The starting design was an 87-residue helical minibinder set against the cyclophilin-type domain of Cyp7, a peptidylprolyl isomerase from Schizosaccharomyces pombe.

Target sequence: ATGTVILKTTRGDIQIELWCKEVPKACRNFIQLCLEGYYDGTIVHRVVPEFLIQGGDPTGTGMGGESIYGEPFAVETHPRLRFIRRGLVGMACTENEGNNSQFFITLGPTPEWNGKQTLFGRVVGDTIYNVVRISELELDANQRPVFPPKIISTEV

Starting binder: MSEIIKKIEEAAKKANLSEIQKEIIKELIEKLKEAGVKTPEEAVKVINKYQEEAYKKFAKNKAFKYLDLYFLFGGLRDFVEALKENN

The predicted pose of the binder on its target:
């Protein structure tokens, strides 16, 4: 782990430690998007109780987002990084479409995603409780928070 | 082809959809045409059925793609609901 990002949100800070040596392409993408202010004003647009929260789409629709590379980039995995607990941070992508900007944070183990989704970081310290509180927000019929949390700014 | 279906097709072309998402929407549009959908309410019923199926597949397989489909169909339903307010 060689990097730290803080997502400053309307529901509290979320501090993420990144595995830059193990997953360099995904970590570079995430860090650079943060430095560019790409995530500023984006929301947590999806919460699947007990499973994940998801954000990082400037359109807020779940269909947007771009990588720093100008095109989607391939799933990036490392054998020692597995979805074994809550608070793990991965790139959200549909199989065979590649990664762009959307990311998720797990709310529990998701071993079904080992080797299939990029796992590049973890939530550290007591900031995990801000993730849990977001996961408990009131949701509409599409699993979107009725009042979505917003990323105000990011710190690298 | 009904006005609702045309509007859905136009929105899909303008959206930044992946190739897989484009194919799934194309299949849905064909189902809307087969069902003779003419109103937003009829379209919503078909979309809701597809959304339910996506969640059932997610519950069975835990594959991320079915979660993405659930959200895609939800967004499409919201788009169609908005058409009622513009007309």
């Amino acid at each position: 782990a060689t990097g730290t990002v803080i997502l400053k949100t309307t529901r509290g800070d979320i501090q993420i430690e990144l595995w830059c040596k193990e997953v360099p392409k995904a970590c570079r993408n995430f860090i650079q998007l943060c430095l560019e202010g790409y995530y500023d004003g984006t929301i947590v647009h999806r919460v699947v109780p007990e499973f994940l929260i998801q954000g990082g789409d400037p359109t807020g629709t779940g269909m947007g987002g771009e990588s720093i590379y100008g095109e989607p980039f391939a799933v990036e995995t490392h054998p020692r990084l597995r979805f074994i607990r809550r608070g793990l941070v991965g790139m959200a992508c549909t199989e065979n479409e590649g990664n762009n900007s959307q990311f998720f944070i797990t709310l529990g183990p998701t071993p079904e995603w080992n080797g299939k989704q990029t796992l590049f970081g973890r939530v550290v310290g007591d900031t995990i409780y801000n993730v849990v509180r977001i996961s408990e927000l009131e949701l509409d019929a599409n699993q979107r928070p009725v009042f979505p949390p917003k990323i105000i700014s990011t710190e690298v | 082809m009904s006005e609702i279906i045309k509007k859905i097709e136009e929105a899909a072309k303008k959206a930044n959809l992946s190739e897989i998402q484009k194919e799934i929407i194309k299949e849905l549009i064909e189902k809307l045409k087969e069902a003779g959908v003419k109103t937003p309410e009829e379209a919503v019923k078909v979309i809701n059925k597809y959304q339910e199926e996506a969640y059932k597949k997610f519950a069975k397989n835990k594959a991320f793609k079915y979660l993405d489909l659930y959200f895609l169909f939800g967004g499409l339903r919201d788009f169609v609901e908005a058409l009622k307010e513009n007309n």

Helix 4 of the binder supplied much of the interface. Its F64 sat in a largely hydrophobic pocket formed by target L52, A92, C93, F104, W113 and Q117, while its D68 made a salt bridge with target R46. Binder F58 and K62 rested on target F51, and binder Q51, Y70 and D78 met the target loop from A141 to Q143. At another edge, binder L17, S18 and I20 reached target M63 and E97.

All structures here were predicted, and every verdict on binding was computed from them rather than measured. Each design was compared with its parent, the best design up to that point. Residues below belong to the binder unless marked as the target's.

F71E was predicted to strengthen binding. On helix 4, the phenylalanine had lain against target H45, R46, T61 and G62, a rather polar patch. Glutamate stayed in touch with target R46 and G62 and formed a salt bridge with the arginine, so complementary charge may explain the gain. Elsewhere, F58 picked up target W113, and D68 lost its hydrogen bond to the backbone of target T94. This design became the parent.

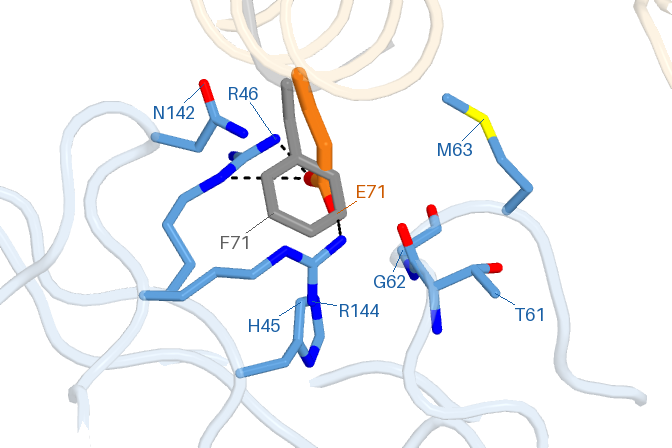
F71E near target H45, R46, T61 and G62, with the old side chain in gray, the new one in orange and target residues in blue. The close-ups each come from a single predicted structure, whose polar contacts are dashed; the text counts only contacts that most of the models share.

Y70S, set against the parent, came out far worse in predicted binding. The helix 4 tyrosine had hydrogen-bonded to the backbone of target A141 and leaned on target N142 and Q143. With serine, the binder could not be placed reliably, suggesting that this parent depended on the ring's reach to that loop.

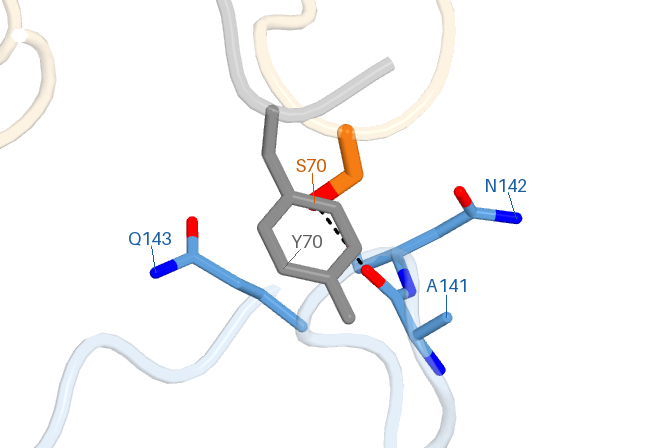
Y70S with target A141, N142 and Q143, the parent superimposed.

The Y55L design was predicted to bind slightly more weakly than the parent. Y55, on helix 3, had only grazed target V48, F51 and Q143, and leucine grazed just the last of these. L67 gained contact with target W113, while L72 lost target M63. The small cost fitted a peripheral position, and the mutation was dropped.

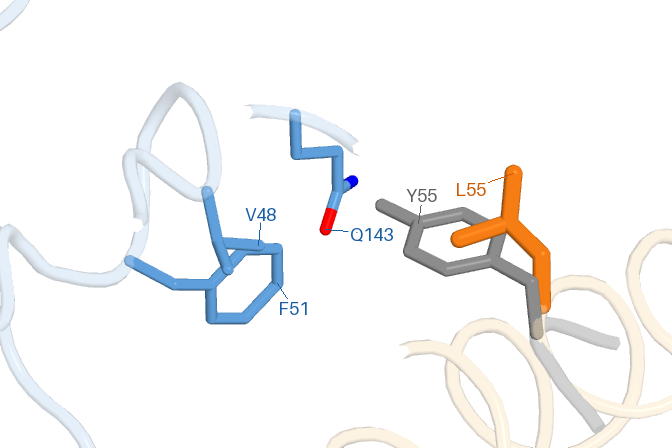
Y55L beside target V48, F51 and Q143.

When Y55L+D78N was introduced, the computed verdict was a large impairment. D78, on helix 4, had hydrogen-bonded to target N142, and the new design had no dependable binding mode. Since Y55L alone had cost little, D78N was the likelier cause, alone or in combination. The target amide may have preferred a charged acceptor to a neutral one.

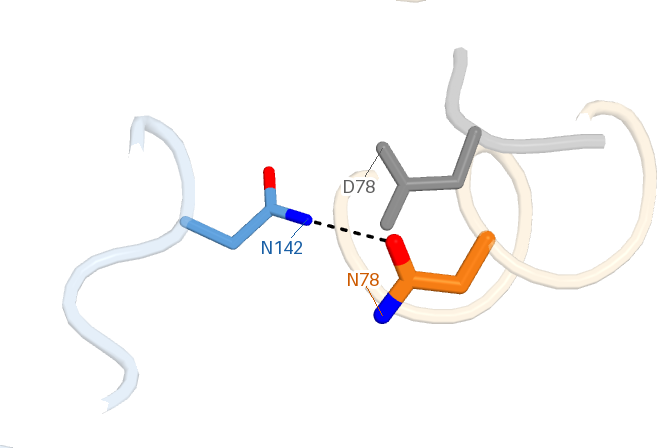
D78N and target N142.

F58Y+V80L greatly weakened predicted binding, leaving the binder's placement uncertain. F58, on helix 3, had nestled against the rings of target F51 and W113, whereas V80, on helix 4, had made no consistent contact. A hydroxyl might have suited that aromatic patch poorly, or leucine might have disturbed the binder's own packing, but the two effects could not be separated.

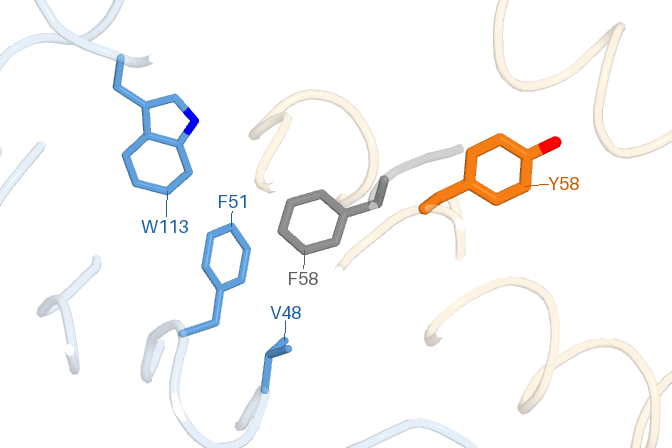
F58Y near target V48, F51 and W113.

Q51S+G74Y was computed to be far worse than the parent and gave no trustworthy complex. Both positions had hydrogen-bonded to target N142, Q51 from helix 3 and G74 through its backbone in helix 4. Serine may have been too short to reach, and tyrosine may have crowded a spot where the helix ran close to the target.

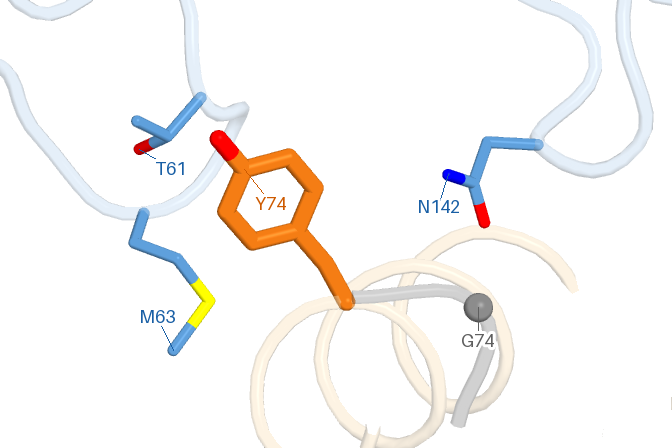
G74Y with target T61, M63 and N142.

The S18K+E71W design was expected to bind about as well as the parent. In the loop before helix 2, lysine replaced serine's hydrogen bond to target E97 with a salt bridge. Tryptophan gave up the salt bridge to target R46 but spread over target H45, R46, T61, G62 and R144, hydrogen-bonding to the backbone of that threonine. Y55 gained target V48, while L72 lost target M63 and G74 lost its bond to target N142. Gains and losses apparently cancelled, and the parent stayed.

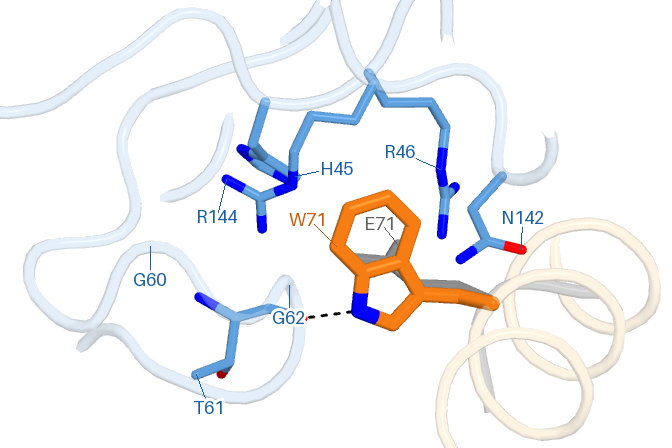
E71W among target H45, R46, T61, G62 and R144.

With F64L+L67F, the prediction was a severe impairment, and no reliable arrangement emerged. F64 had filled the hydrophobic pocket, while L67, a turn along helix 4, had touched target V48 and bonded through its backbone to target R46. The swap preserved overall hydrophobicity, which suggested that shape mattered at one or both sites.

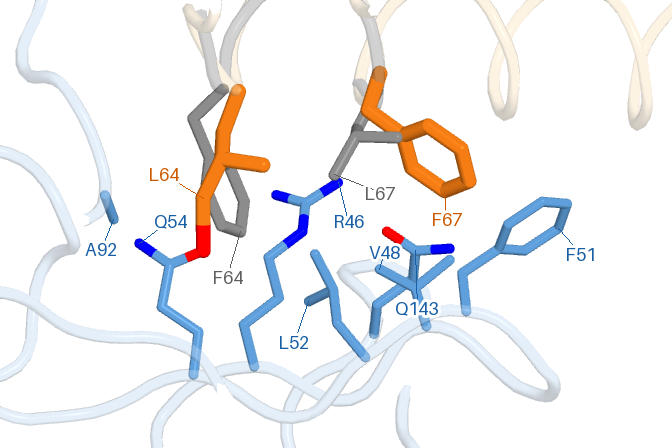
F64L+L67F with target R46, V48, L52 and A92, the parent superimposed.

S18E+K62G sharply weakened modelled binding, and the binder found no settled position. Glutamate put a negative charge where serine had bonded to the acidic target E97. Glycine removed a loop side chain that had lain on target F51 and E112, and may have loosened the backbone that bonded to target W113. Either change could have been responsible.

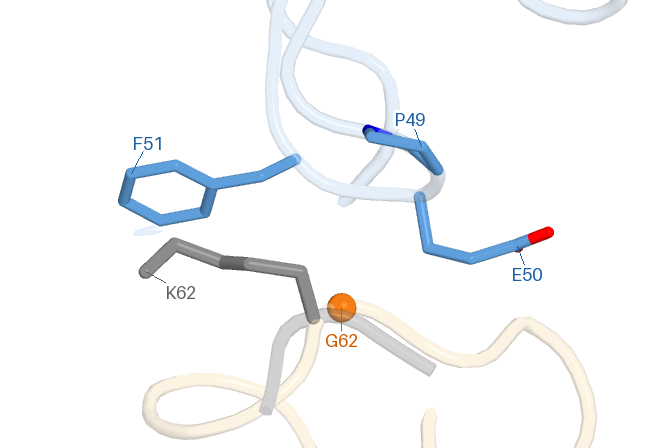
K62G with target P49, E50 and F51, the parent superimposed.

Q21R+Y70S, compared with the parent, was better in predicted binding. On helix 2, Q21 had merely brushed target M63, but arginine lay against it and formed a salt bridge with target E97. S70 gave up tyrosine's loop contacts and hydrogen-bonded to target R46. Y55 settled onto target Q143 and L67 onto target R46, although D68 and E71 both lost their salt bridges to that arginine.

This design differed from the earlier Y70S design only by Q21R, so the arginine accounted for the rescue, plausibly by securing another edge of the interface. Both mutations were carried forward alongside F71E.

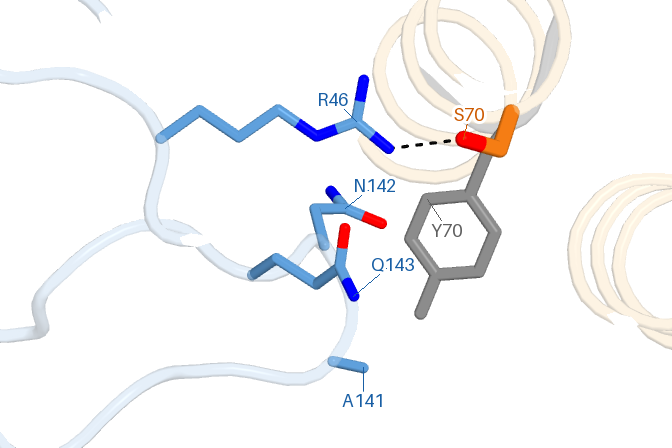
Y70S near target R46, A141, N142 and Q143.

The Y55L+L67W design was predicted to bind much more weakly than this new parent and could not be positioned with confidence. Y55 had now been resting on target Q143, so its loss may have mattered more than before. Tryptophan may also have been too bulky for leucine's place against target R46 and V48.

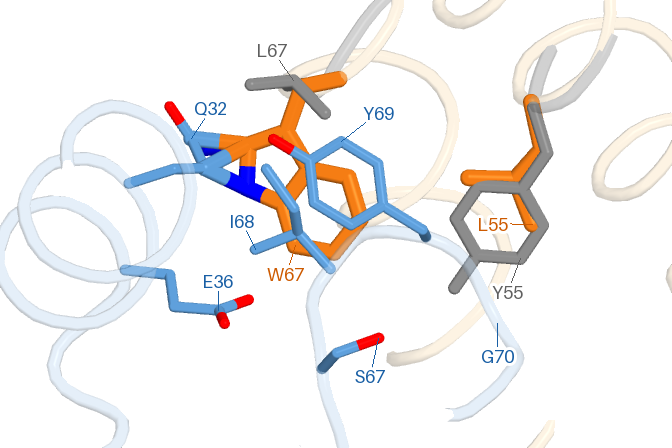
Y55L+L67W with target Q32, E36, I68 and Y69, the parent superimposed.

When S18D+F64L was introduced, the computed result was a large impairment, with no credible binding mode. Aspartate risked repelling target E97, the partner of S18, while leucine took the aromatic ring out of the pocket lined by target F104 and W113. This pair alone could not show which mattered more.

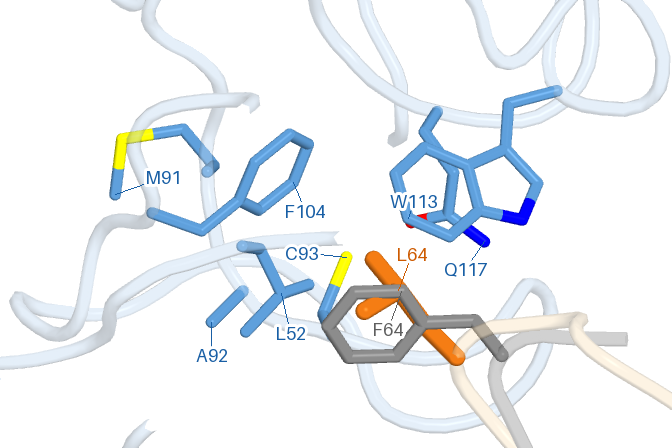
F64L among target L52, A92, F104, W113 and Q117.

F64L by itself greatly weakened predicted binding, again leaving the placement unresolved. Leucine is hydrophobic but smaller than phenylalanine and lacks its flat face, so it probably filled the pocket poorly. This mutation was damaging enough to leave the effect of its earlier companions, L67F and S18D, unknown.

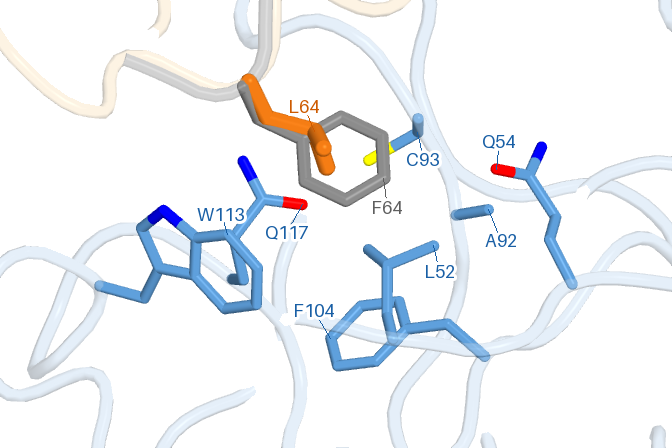
F64L with target L52, Q54, F104 and W113.

L67I+D68T outperformed the parent in modelled binding. Isoleucine kept the backbone hydrogen bond to target R46 and the contact with target V48, and traded packing against that arginine for target L52 and W113. Threonine rested on target T94, as aspartate had. Farther away, L17 gained target M63, S18 packed against target E97, and R21 bonded to the backbone of target G62.

Isoleucine may have extended the hydrophobic cluster around F64, while threonine shed a charge that no longer made a salt bridge. Neither was tested alone, and both passed into the new parent.

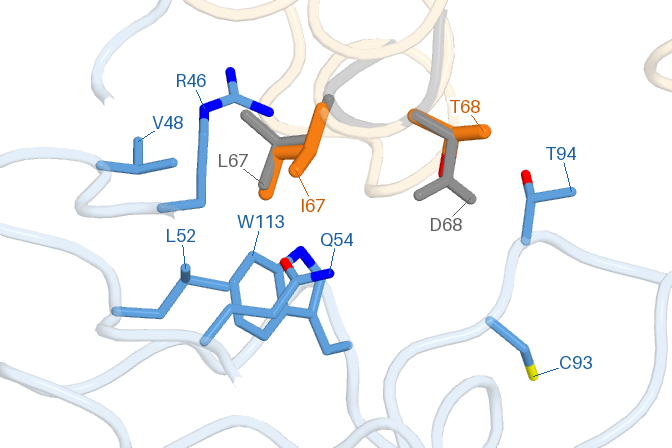
L67I+D68T near target R46, V48, L52, T94 and W113.

The I67K+G74Y design was expected to bind far more weakly than the parent, and its complex was too uncertain to interpret. Lysine brought a charge to the nonpolar patch of target V48, L52 and W113, while tyrosine again added bulk beside target N142. Both were plausible liabilities.

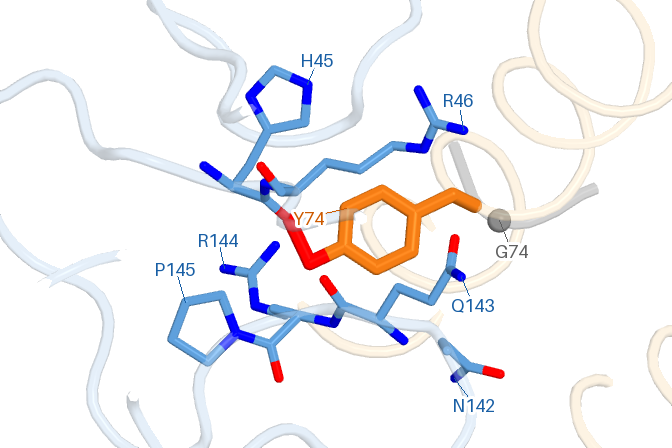
G74Y with target R46, N142, Q143 and R144, the parent superimposed.

For I67L+L72Y, the predicted verdict was a large impairment. Leucine retained target V48 and W113 but lost target L52, and on the same helix Y72 lay on target M63 as L72 had. K65 gained a salt bridge to target E95, and R21 a bond to the backbone of target M63. However, L17, Q51 and Y55 lost their respective contacts with target M63, N142 and Q143. The larger ring may have nudged the binder aside, though the contacts did not fully explain so steep a drop.

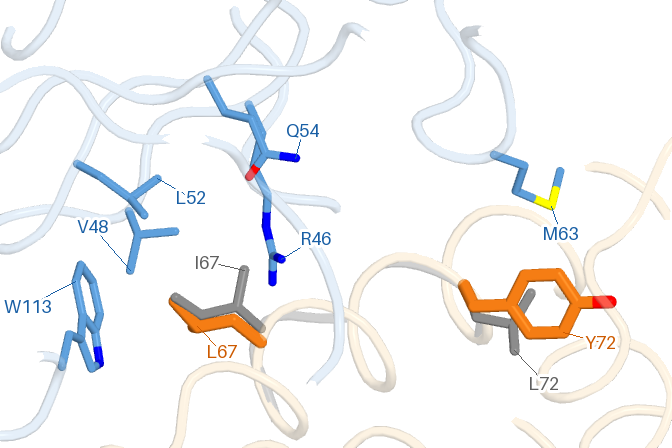
I67L+L72Y beside target V48, L52, M63 and W113.

T68D+S70Y weakened predicted binding. Both restored residues recovered their original contacts: D68 formed a salt bridge with target R46 and hydrogen bonds with target T94, and Y70 returned to target A141, N142 and Q143. Other gains included a salt bridge from K65 to target E95. Yet I20 lost target N96 and E97, and R21 exchanged its bond to target G62 for one to target T94. The seating of helix 2 may have been worth more than the added polar contacts.

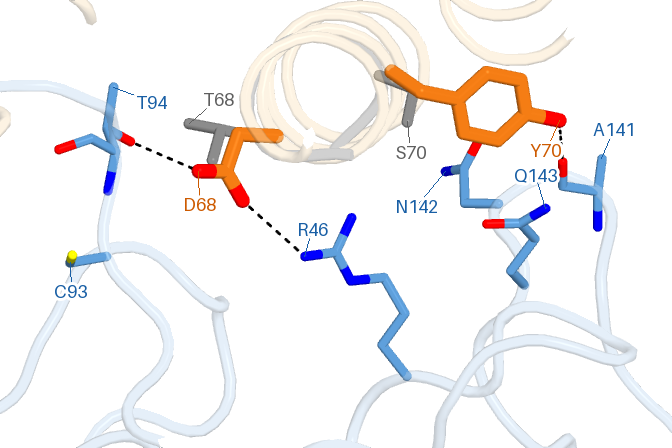
T68D+S70Y near target R46, T94, A141, N142 and Q143.

G74T was computed to be far worse than the parent, with no well-defined binding mode. Glycine had brought its backbone within hydrogen-bonding distance of target N142. A branched side chain probably obstructed that approach, a reading also consistent with both designs containing G74Y.

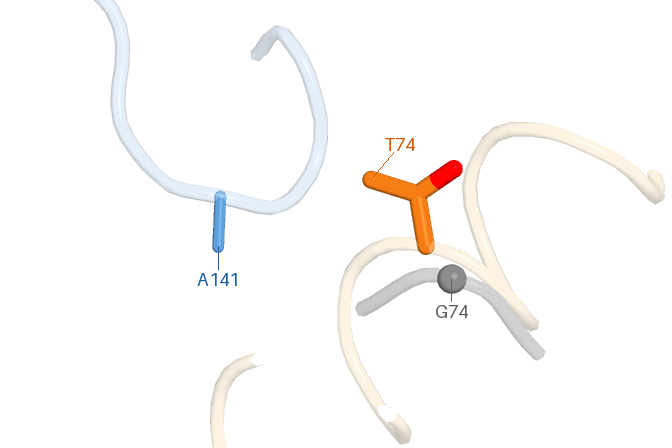
G74T and target A141, the parent superimposed.

The R21Q+T68D design was predicted to bind much more weakly than the parent and had no convincing placement. It removed the arginine that had engaged target G62, M63 and E97, and returned a charge to the position beside target T94. The mutations were not separated, but the result echoed the earlier design that had carried S70 without R21.

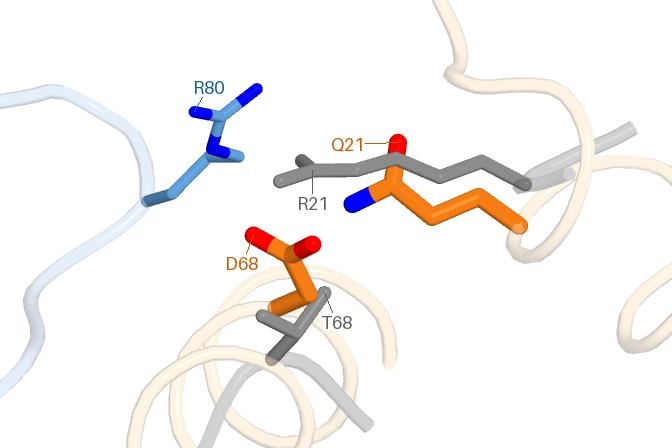
R21Q+T68D and target R80, the parent superimposed.

The best design overall was therefore Q21R+L67I+D68T+Y70S+F71E. Its predicted binding was far better than that of the starting design, although confidence in its modelled interface was only moderate.

Final binder: MSEIIKKIEEAAKKANLSEIRKEIIKELIEKLKEAGVKTPEEAVKVINKYQEEAYKKFAKNKAFKYITLSELFGGLRDFVEALKENN

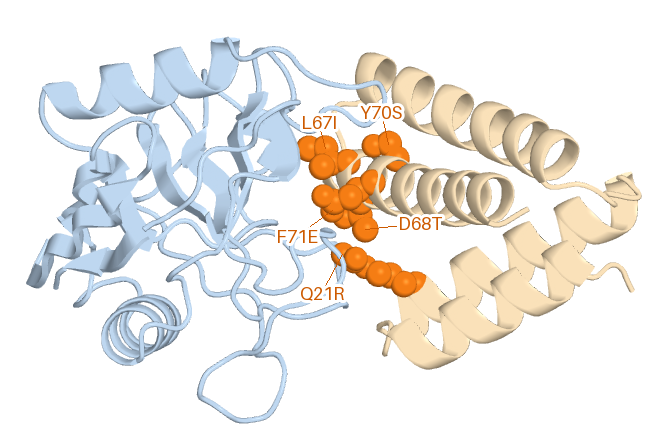
The whole final complex, with the target in pale blue, the binder in pale orange and side chains that differ from the start as orange spheres.

The predictions favored a hydrophobic center, with phenylalanine at binder position 64 in the pocket around target F104 and W113, supported by F58, K62 and isoleucine at 67, the last paired with a neutral threonine at 68. They favored arginine at 21 to span target G62, M63 and E97, and accepted serine at 70 only in its company. At 71, glutamate was preferred to phenylalanine, though it ended up hydrogen-bonded to target H45 without its initial salt bridge, and tryptophan did about as well alongside S18K. Beside target N142, the preferred arrangement was glycine at 74 surrounded by the hydrogen-bonding Q51, R77 and D78.

The clearest changes to avoid were shrinking F64 to leucine and adding bulk at 74. Evidence from paired mutations also cautioned against neutralizing D78, placing acids at 18 opposite target E97, and putting charged or aromatic residues at 67. Extra salt bridges were no guarantee of better predicted binding when packing was lost elsewhere.